The target was a Panacea domain-containing protein from Rheinheimera.

Target sequence: MYSETRAAQMAAFMLQLHGGRMPYLKLIKLMYLAERKAMALWGESITGDSFVAMTRGPVLSQTYDLIKTGSRYPVEKGWEYYVKDEANHEVSLARAVDDDDFADLSLAETDILENIFSEFGAKDQWQLVDYTHDGNCPEWRDPDGSSLPIRPQDIFIALTNDVNKAAKLTDRYRENLQLKEQKRKIL

Starting nanobody, numbered sequentially along the chain: DVQLVESGGGSVQAGGSLRLSCAASGRTSSIALMAWFRQAPGKEREFVVAIDRSDSFASYADSVKGRFTISVDNAKDTVYLQMNSLKPEDTAVYYCAANNFLVIILELYDYWGLGTQVTVSS

The predicted pose of the binder on its target:
Amino acid sequence: MYSETRAAQMAAFMLQLHGGRMPYLKLIKLMYLAERKAMALWGESITGDSFVAMTRGPVLSQTYDLIKTGSRYPVEKGWEYYVKDEANHEVSLARAVDDDDFADLSLAETDILENIFSEFGAKDQWQLVDYTHDGNCPEWRDPDGSSLPIRPQDIFIALTNDVNKAAKLTDRYRENLQLKEQKRKIL
Amino acid sequence: DVQLVESGGGSVQAGGSLRLSCAASGRTSSIALMAWFRQAPGKEREFVVAIDRSDSFASYADSVKGRFTISVDNAKDTVYLQMNSLKPEDTAVYYCAANNFLVIILELYDYWGLGTQVTVSS
Repeated sequence: MYSETRAAQMAAFMLQLHGGRMPYLKLIKLMYLAERKAMALWGESITGDSFVAMTRGPVLSQTYDLIKTGSRYPVEKGWEYYVKDEANHEVSLARAVDDDDFADLSLAETDILENIFSEFGAKDQWQLVDYTHDGNCPEWRDPDGSSLPIRPQDIFIALTNDVNKAAKLTDRYRENLQLKEQKRKIL
Repeated sequence: DVQLVESGGGSVQAGGSLRLSCAASGRTSSIALMAWFRQAPGKEREFVVAIDRSDSFASYADSVKGRFTISVDNAKDTVYLQMNSLKPEDTAVYYCAANNFLVIILELYDYWGLGTQVTVSS
């Protein structure tokens, strides 16, 4: 199940690492790559978001909607509590953050965010789009001006090159989403 | 094929240290992830730590974080596990495992070593 609070905390974590402000396209790519890394390592989602192929690469579907239109059903300390719109297609931290603001994320999850930022944080949004187009995310296909779903099995096939292993990972992925439980039970 | 050979196991007193090695041989260029698992008598095999060979990102089980450190020497296709502040609860056979992809799920590892015994006495 999608967690707006976990998505908001991931976004805030990435923003603080980059000095508090970045292009929203860069933010959503960093968050996609972090989710992709969690799927690669654990076969699990951090936020429970769905994945969508857009012209400018893959995105986290509900998180992208939060960026573009805001929260439809606001929650306490949700998206707008941590993230605000800026000029020039940017987003920023709406408030100063400290360790207490990331309580819904495990240390293993924040380690992934730091690792992703270490590898990709110096790239601009267009370099990140190119990265996702250049065969590094084979689950992405050009949607011809619309959007296409990216199923979890598409990601696991891209990661394993093995349909049978991908099927086992997909089953585990669905089971873990149904539990909507803390990743700590697995780690 | 890939073969994994562990070494460095032994007996120590609580609070002591050991360093395990796992040398990979064969078609090692396709290995993306190397990991350590352990199994105590009468218990299920459990995850200890894994390392992504490409960026050296390591993911630790909570029970060993801060005490154990994994490292990789890609030139020798060898991973090391430095185990400090050992406790009797760390007593187990330690297995090296490897995957051609990054998933640390036990059932999906392609390659396993035969294991090395670690015994921590109080």

Every structure and effect here came from a prediction model, and real binding may differ.

## Trial 1: Position 102

We began with L102->E in the binder's CDR3, where leucine rested against the target's A40. With glutamate installed, the model predicted an inferior binder. It could not place the variant reliably, but a charge may have been unwelcome beside that small nonpolar side chain.

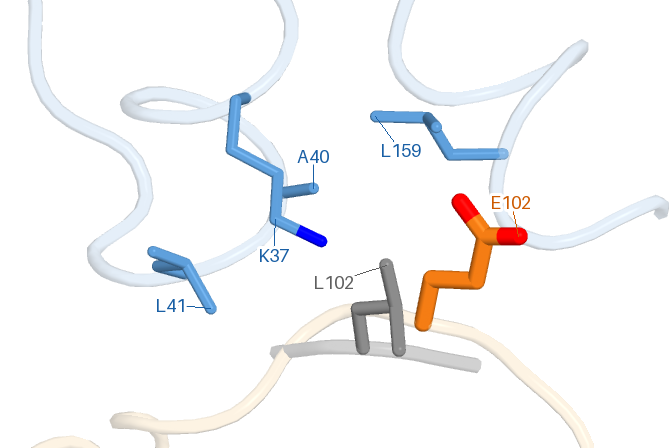
L102->E near the target's K37, A40 and L41, with the old side chain gray, the new one orange and target residues blue. In every panel, a dashed line is a polar contact in that particular model; the discussion ignores those that don't recur across predictions.

## Trial 2: Position 108

Next came L108->I, at a CDR3 leucine lying against the target's K168 and L169. This was likely a setback. The binding geometry was uncertain, though isoleucine, branching close to the backbone, may have reached those residues less well.

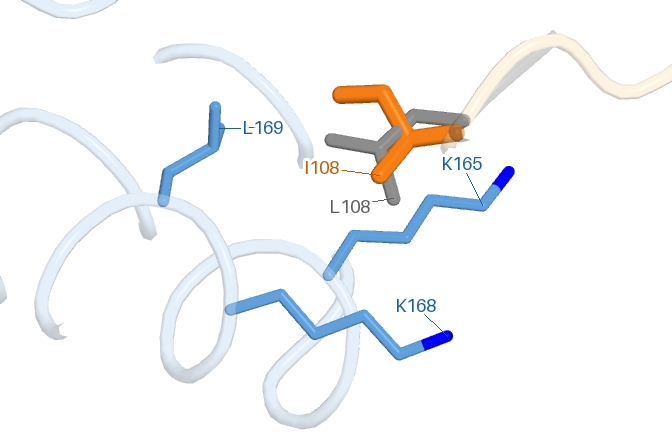
L108->I beside the target's K165, K168 and L169.

## Trial 3: Position 57

F57->W enlarged a CDR2 ring that touched the target's L41, D111, I112 and N115. The takeaway was that predicted binding deteriorated. With no dependable structure, the cause remained open.

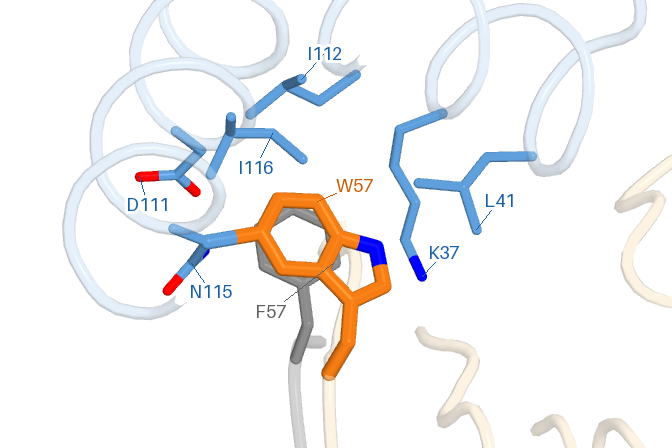
F57->W among the target's L41, D111, I112 and N115.

## Trial 4: Positions 55 and 103

Now consider D55->L/V103->F. In CDR2, D55 formed a salt bridge with the target's K37 and a hydrogen bond with N115, while sitting near the like-charged E119. In CDR3, V103 touched the target's A40 and L169 and hydrogen-bonded to A40, backbone to backbone.

Engineered into the baseline, our best design so far, the pair loosened predicted binding. The docking was unclear, so lost polar contacts and crowding by the ring were both possible causes.

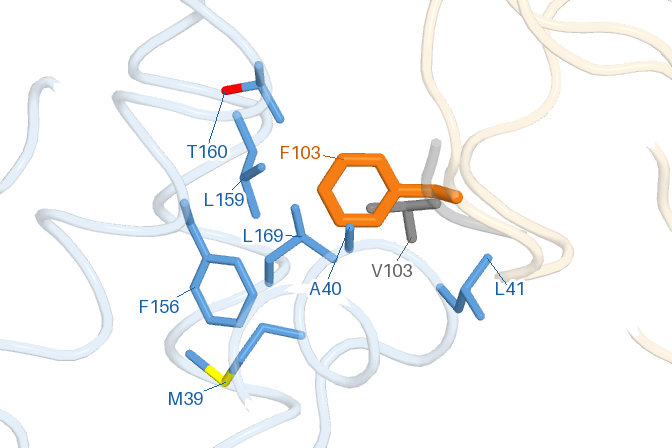
V103->F near the target's A40, L41 and L169.

## Trial 5: Position 59

S59->M lengthened a CDR2 serine that only grazed the target's W42. The variant was predicted to bind less strongly. Methionine can sit well against an aromatic ring, but no trustworthy arrangement emerged to explain the result.

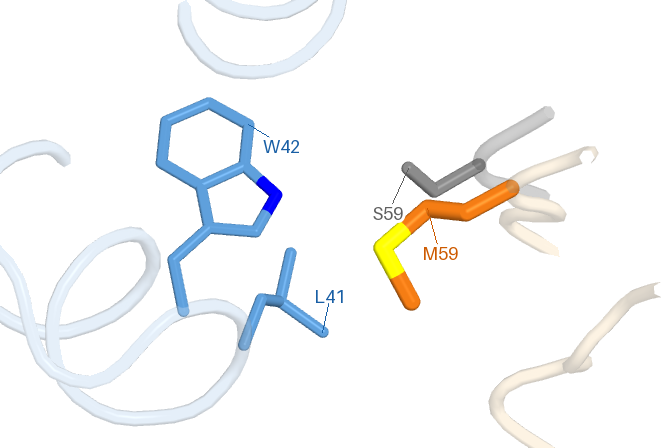
S59->M beside the target's L41 and W42.

## Trial 6: Positions 102 and 103

L102->S/V103->I changed both CDR3 residues that leaned on the target's A40. The predicted outcome was a loss of affinity. The model did not settle on a complex; serine may have offered too little nonpolar surface, or isoleucine too much bulk.

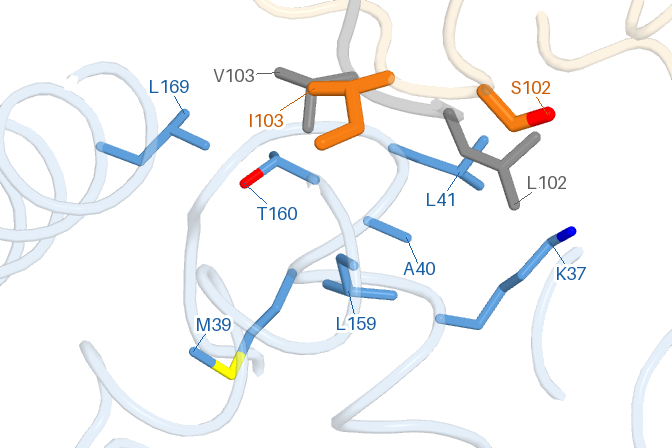
L102->S/V103->I near the target's A40, L41 and L169.

## Trial 7: Position 57

F57->I removed the binder's ring from the target's L41, D111, I112 and N115. With isoleucine installed, we had a far inferior binder by prediction. Its placement was unreliable, but the result suggested that this patch needed a broad, flat side chain as well as a hydrophobic one.

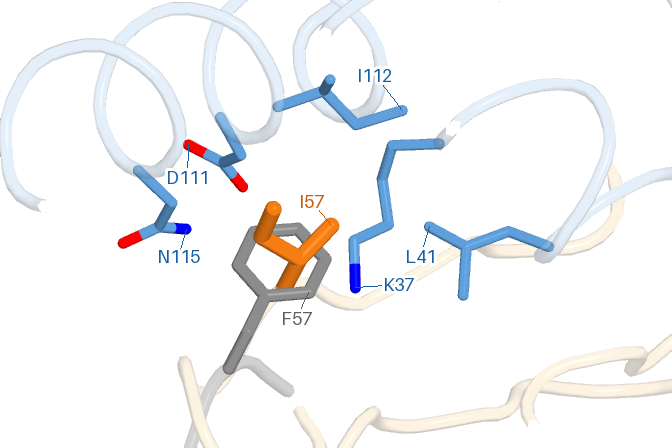
F57->I facing the target's L41, D111, I112 and N115.

## Trial 8: Positions 55, 105 and 110

Then came D55->S/I105->V/D110->N. The binder's D55 paired with the target's K37, while in CDR3, I105 touched the target's L169 and R172, and D110 paired with its K165. The combination was likely a setback. No clear complex emerged, and we could not separate giving up two salt bridges from trimming a hydrophobic side chain.

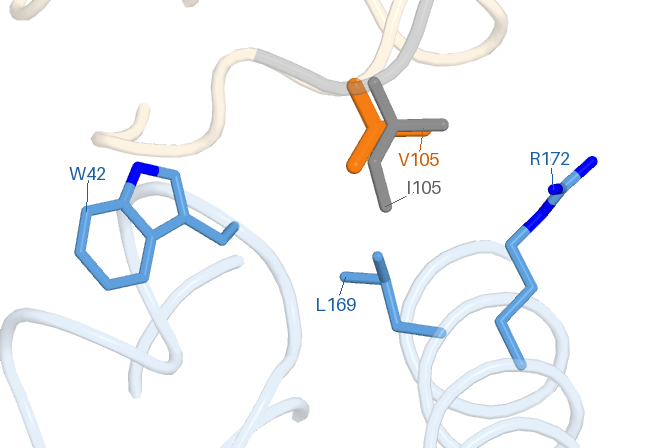
I105->V near the target's W42, L169 and R172.

## Trial 9: Position 108

L108->F put a ring in place of the binder leucine touching the target's K168 and L169. Here the takeaway was that predicted binding improved, and this became the baseline.

Phenylalanine kept both contacts and added the target's K165, although the binder's V103 stopped nestling against A40. Lysine has a long hydrocarbon stem beneath its charge, and the ring plausibly covered two such stems better than leucine could.

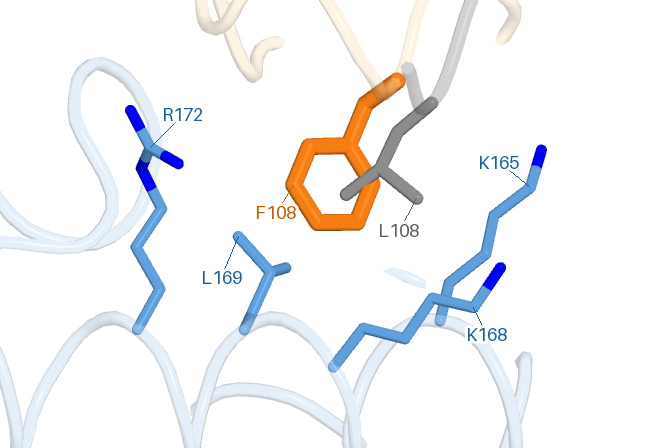
L108->F against the target's K165, K168 and L169.

## Trial 10: Positions 57 and 102

F57->G/L102->A shrank two binder residues. F57 now touched the target's K37 as well as its earlier partners, whereas L102 merely brushed K37, A40 and L41. Built into the baseline, the pair greatly loosened predicted binding. No reliable complex formed in the model. Losing the ring was the natural suspect, given F57->I, though alanine may have contributed.

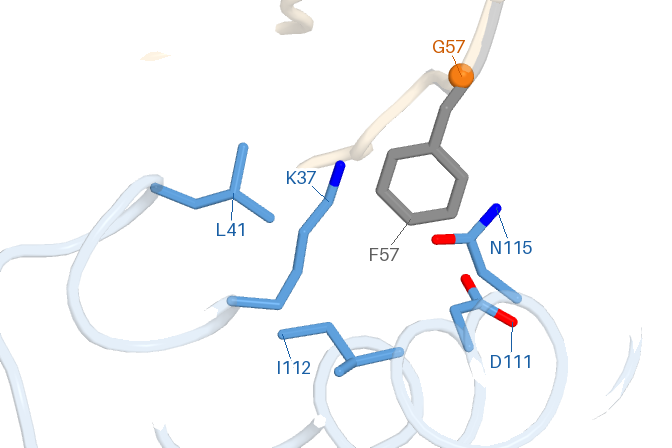
F57->G, laid onto the earlier design's pose, with the target's K37, L41, D111, I112 and N115.

## Trial 11: Positions 57, 101 and 104

F57->W/F101->D/I104->Q spanned two loops. F57 covered the patch around the target's L41. In CDR3, F101 touched the target's T160 and K165, and I104 touched L41 and W42, with a backbone hydrogen bond to L41. The variant was expected to bind more strongly, and all three replacements entered the baseline.

D101 kept the T160 contact and formed a salt bridge with K165, which the binder's V103 now touched and F108 engaged through a backbone hydrogen bond. Q104 retained both L41 interactions but lost W42, and W57 kept the old partners except I112. The new charge pair was a plausible explanation, but no replacement could be credited alone. Remember that F57->W by itself had hurt in an earlier background.

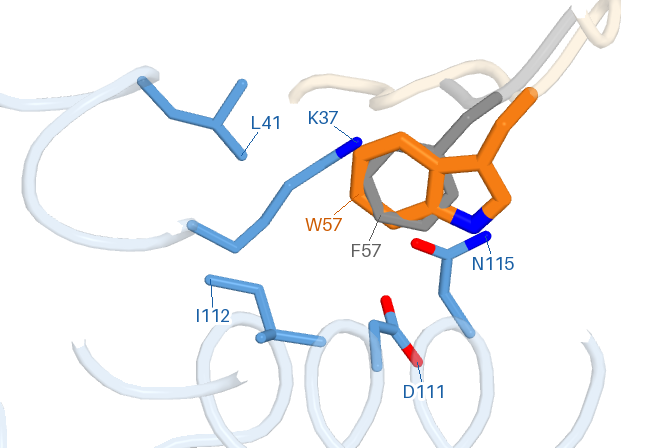
F57->W with the target's K37, L41, D111, I112 and N115.

## Trial 12: Position 102

We returned to L102->E, with the binder's leucine only skimming the target's K37, A40 and L41. The prediction was a large loss of affinity. The docking was uncertain, and such light contacts did not explain the size of the loss. Perhaps leucine helped shape the loop.

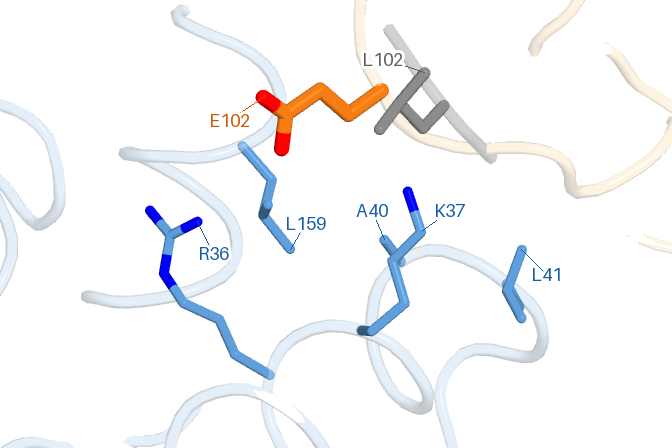
L102->E near the target's R36, K37, A40 and L41.

## Trial 13: Positions 101 and 108

D101->N/F108->W altered the binder's salt bridge to the target's K165 and the ring lying across K165, K168 and L169. With both installed, the binder was expected to be far inferior. The model gave no dependable placement. Asparagine removed the charge, and tryptophan may have been too large; either could have been responsible.

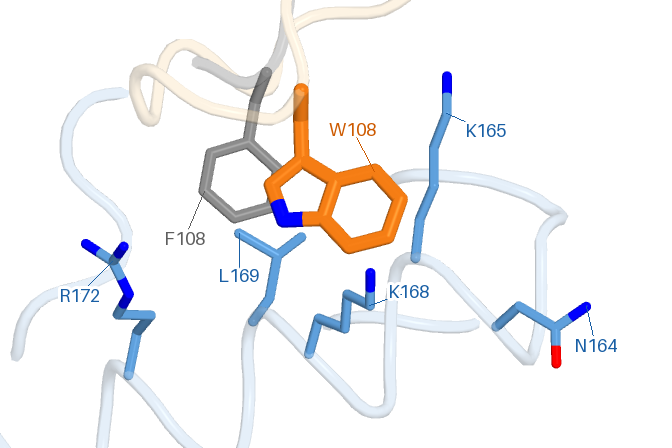
F108->W beside the target's K165, K168, L169 and R172.

## Trial 14: Position 52

D52->L replaced a CDR2 aspartate whose original salt bridge with the target's K37 had faded to a glancing contact. This was likely a setback. Leucine stayed just as marginal, and the binder's L102 regained contact with A40. Those contacts did not explain the decline, though a longer-range attraction to the lysine may have been lost.

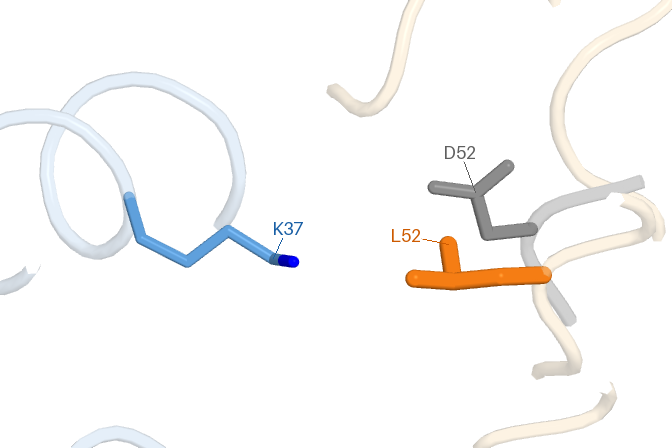
D52->L beside the target's K37.

## Trial 15: Positions 55 and 109

Next was D55->N/Y109->I. The binder's D55 had by now lost its favorable partners but remained near the target's E119, and Y109 in CDR3 made no consistent target contact. The takeaway was that predicted binding improved greatly, and both replacements joined the baseline.

N55 only brushed E119, I109 likewise had no regular partner, and the binder's V103 lost contact with K165. Asparagine probably relieved charge repulsion, though an indirect effect of I109 remained possible. The earlier leucine and serine had also removed this charge, but alongside other replacements, and while D55 still paired with K37.

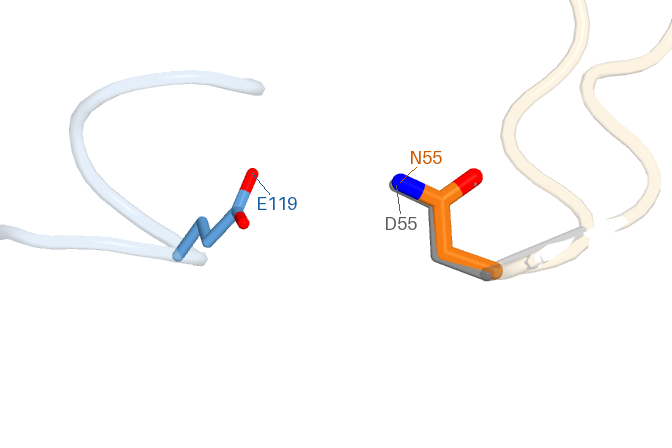
D55->N beside the target's E119.

## Trial 16: Positions 56 and 102

S56->G/L102->E combined a CDR2 position lacking steady target contact with the leucine that grazed the target's K37, A40 and L41. In the baseline, the pair loosened predicted binding. G56 stayed uninvolved, yet E102 formed a salt bridge with K37. That bridge may not have repaid the cost of stripping water from the charges, or glycine may have made CDR2 too flexible.

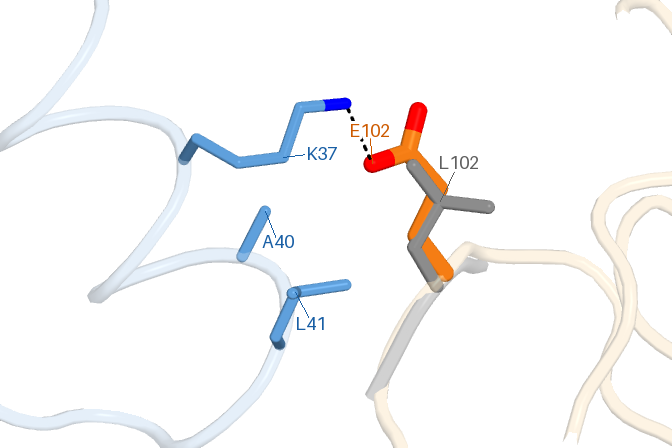
L102->E with the target's K37, A40 and L41.

## Trial 17: Position 110

D110->W replaced a CDR3 aspartate that formed a salt bridge with the target's K165. The variant was predicted to bind far less strongly. Its position on the target was uncertain, but exchanging a charge partner for a bulky neutral ring was the likely cost.

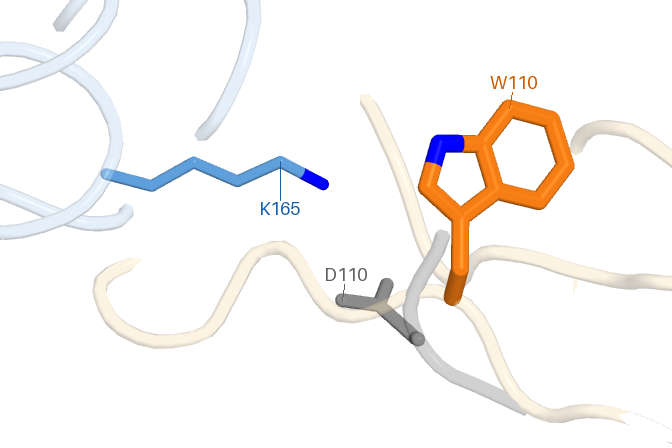
D110->W, laid onto the earlier design's pose, near the target's K165.

## What the predictions favored

The best design came from trial 15 and carried D55->N/F57->W/F101->D/I104->Q/L108->F/Y109->I. It had a confidently modelled interface and was predicted to bind far better than the start.

Final nanobody: DVQLVESGGGSVQAGGSLRLSCAASGRTSSIALMAWFRQAPGKEREFVVAIDRSNSWASYADSVKGRFTISVDNAKDTVYLQMNSLKPEDTAVYYCAANNDLVQILEFIDYWGLGTQVTVSS

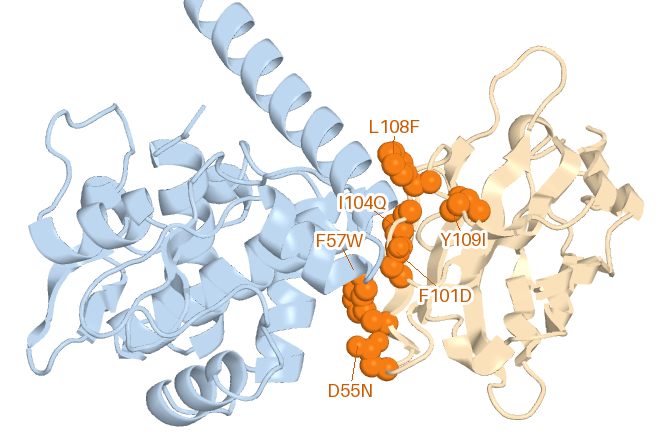
The final complex, with the target pale blue, the binder pale orange and side chains that differ from the start as orange spheres.

So what did this largely helical site want? The predictions favored an aromatic residue at binder position 57, against the target's K37, L41, D111, I112 and N115, and phenylalanine at 108, across its K165, K168 and L169. Between them, the binder's V103 and Q104 made backbone hydrogen bonds to the target's A40 and L41, while I105 rested on W42 and R172.

The favored charges were complementary: binder aspartates at 101 and 110 for the target's K165, and framework K65 for its D111. Neutral asparagine appeared to suit binder position 55, near the target's E119.

The predictions argued against losing the ring at 57, putting isoleucine at 108 or removing either acid facing K165, though some of that evidence came from combined replacements. They also favored leaving the binder's D52, S59 and L102 alone. Every variant that replaced L102 fared worse, even the one that gained a salt bridge.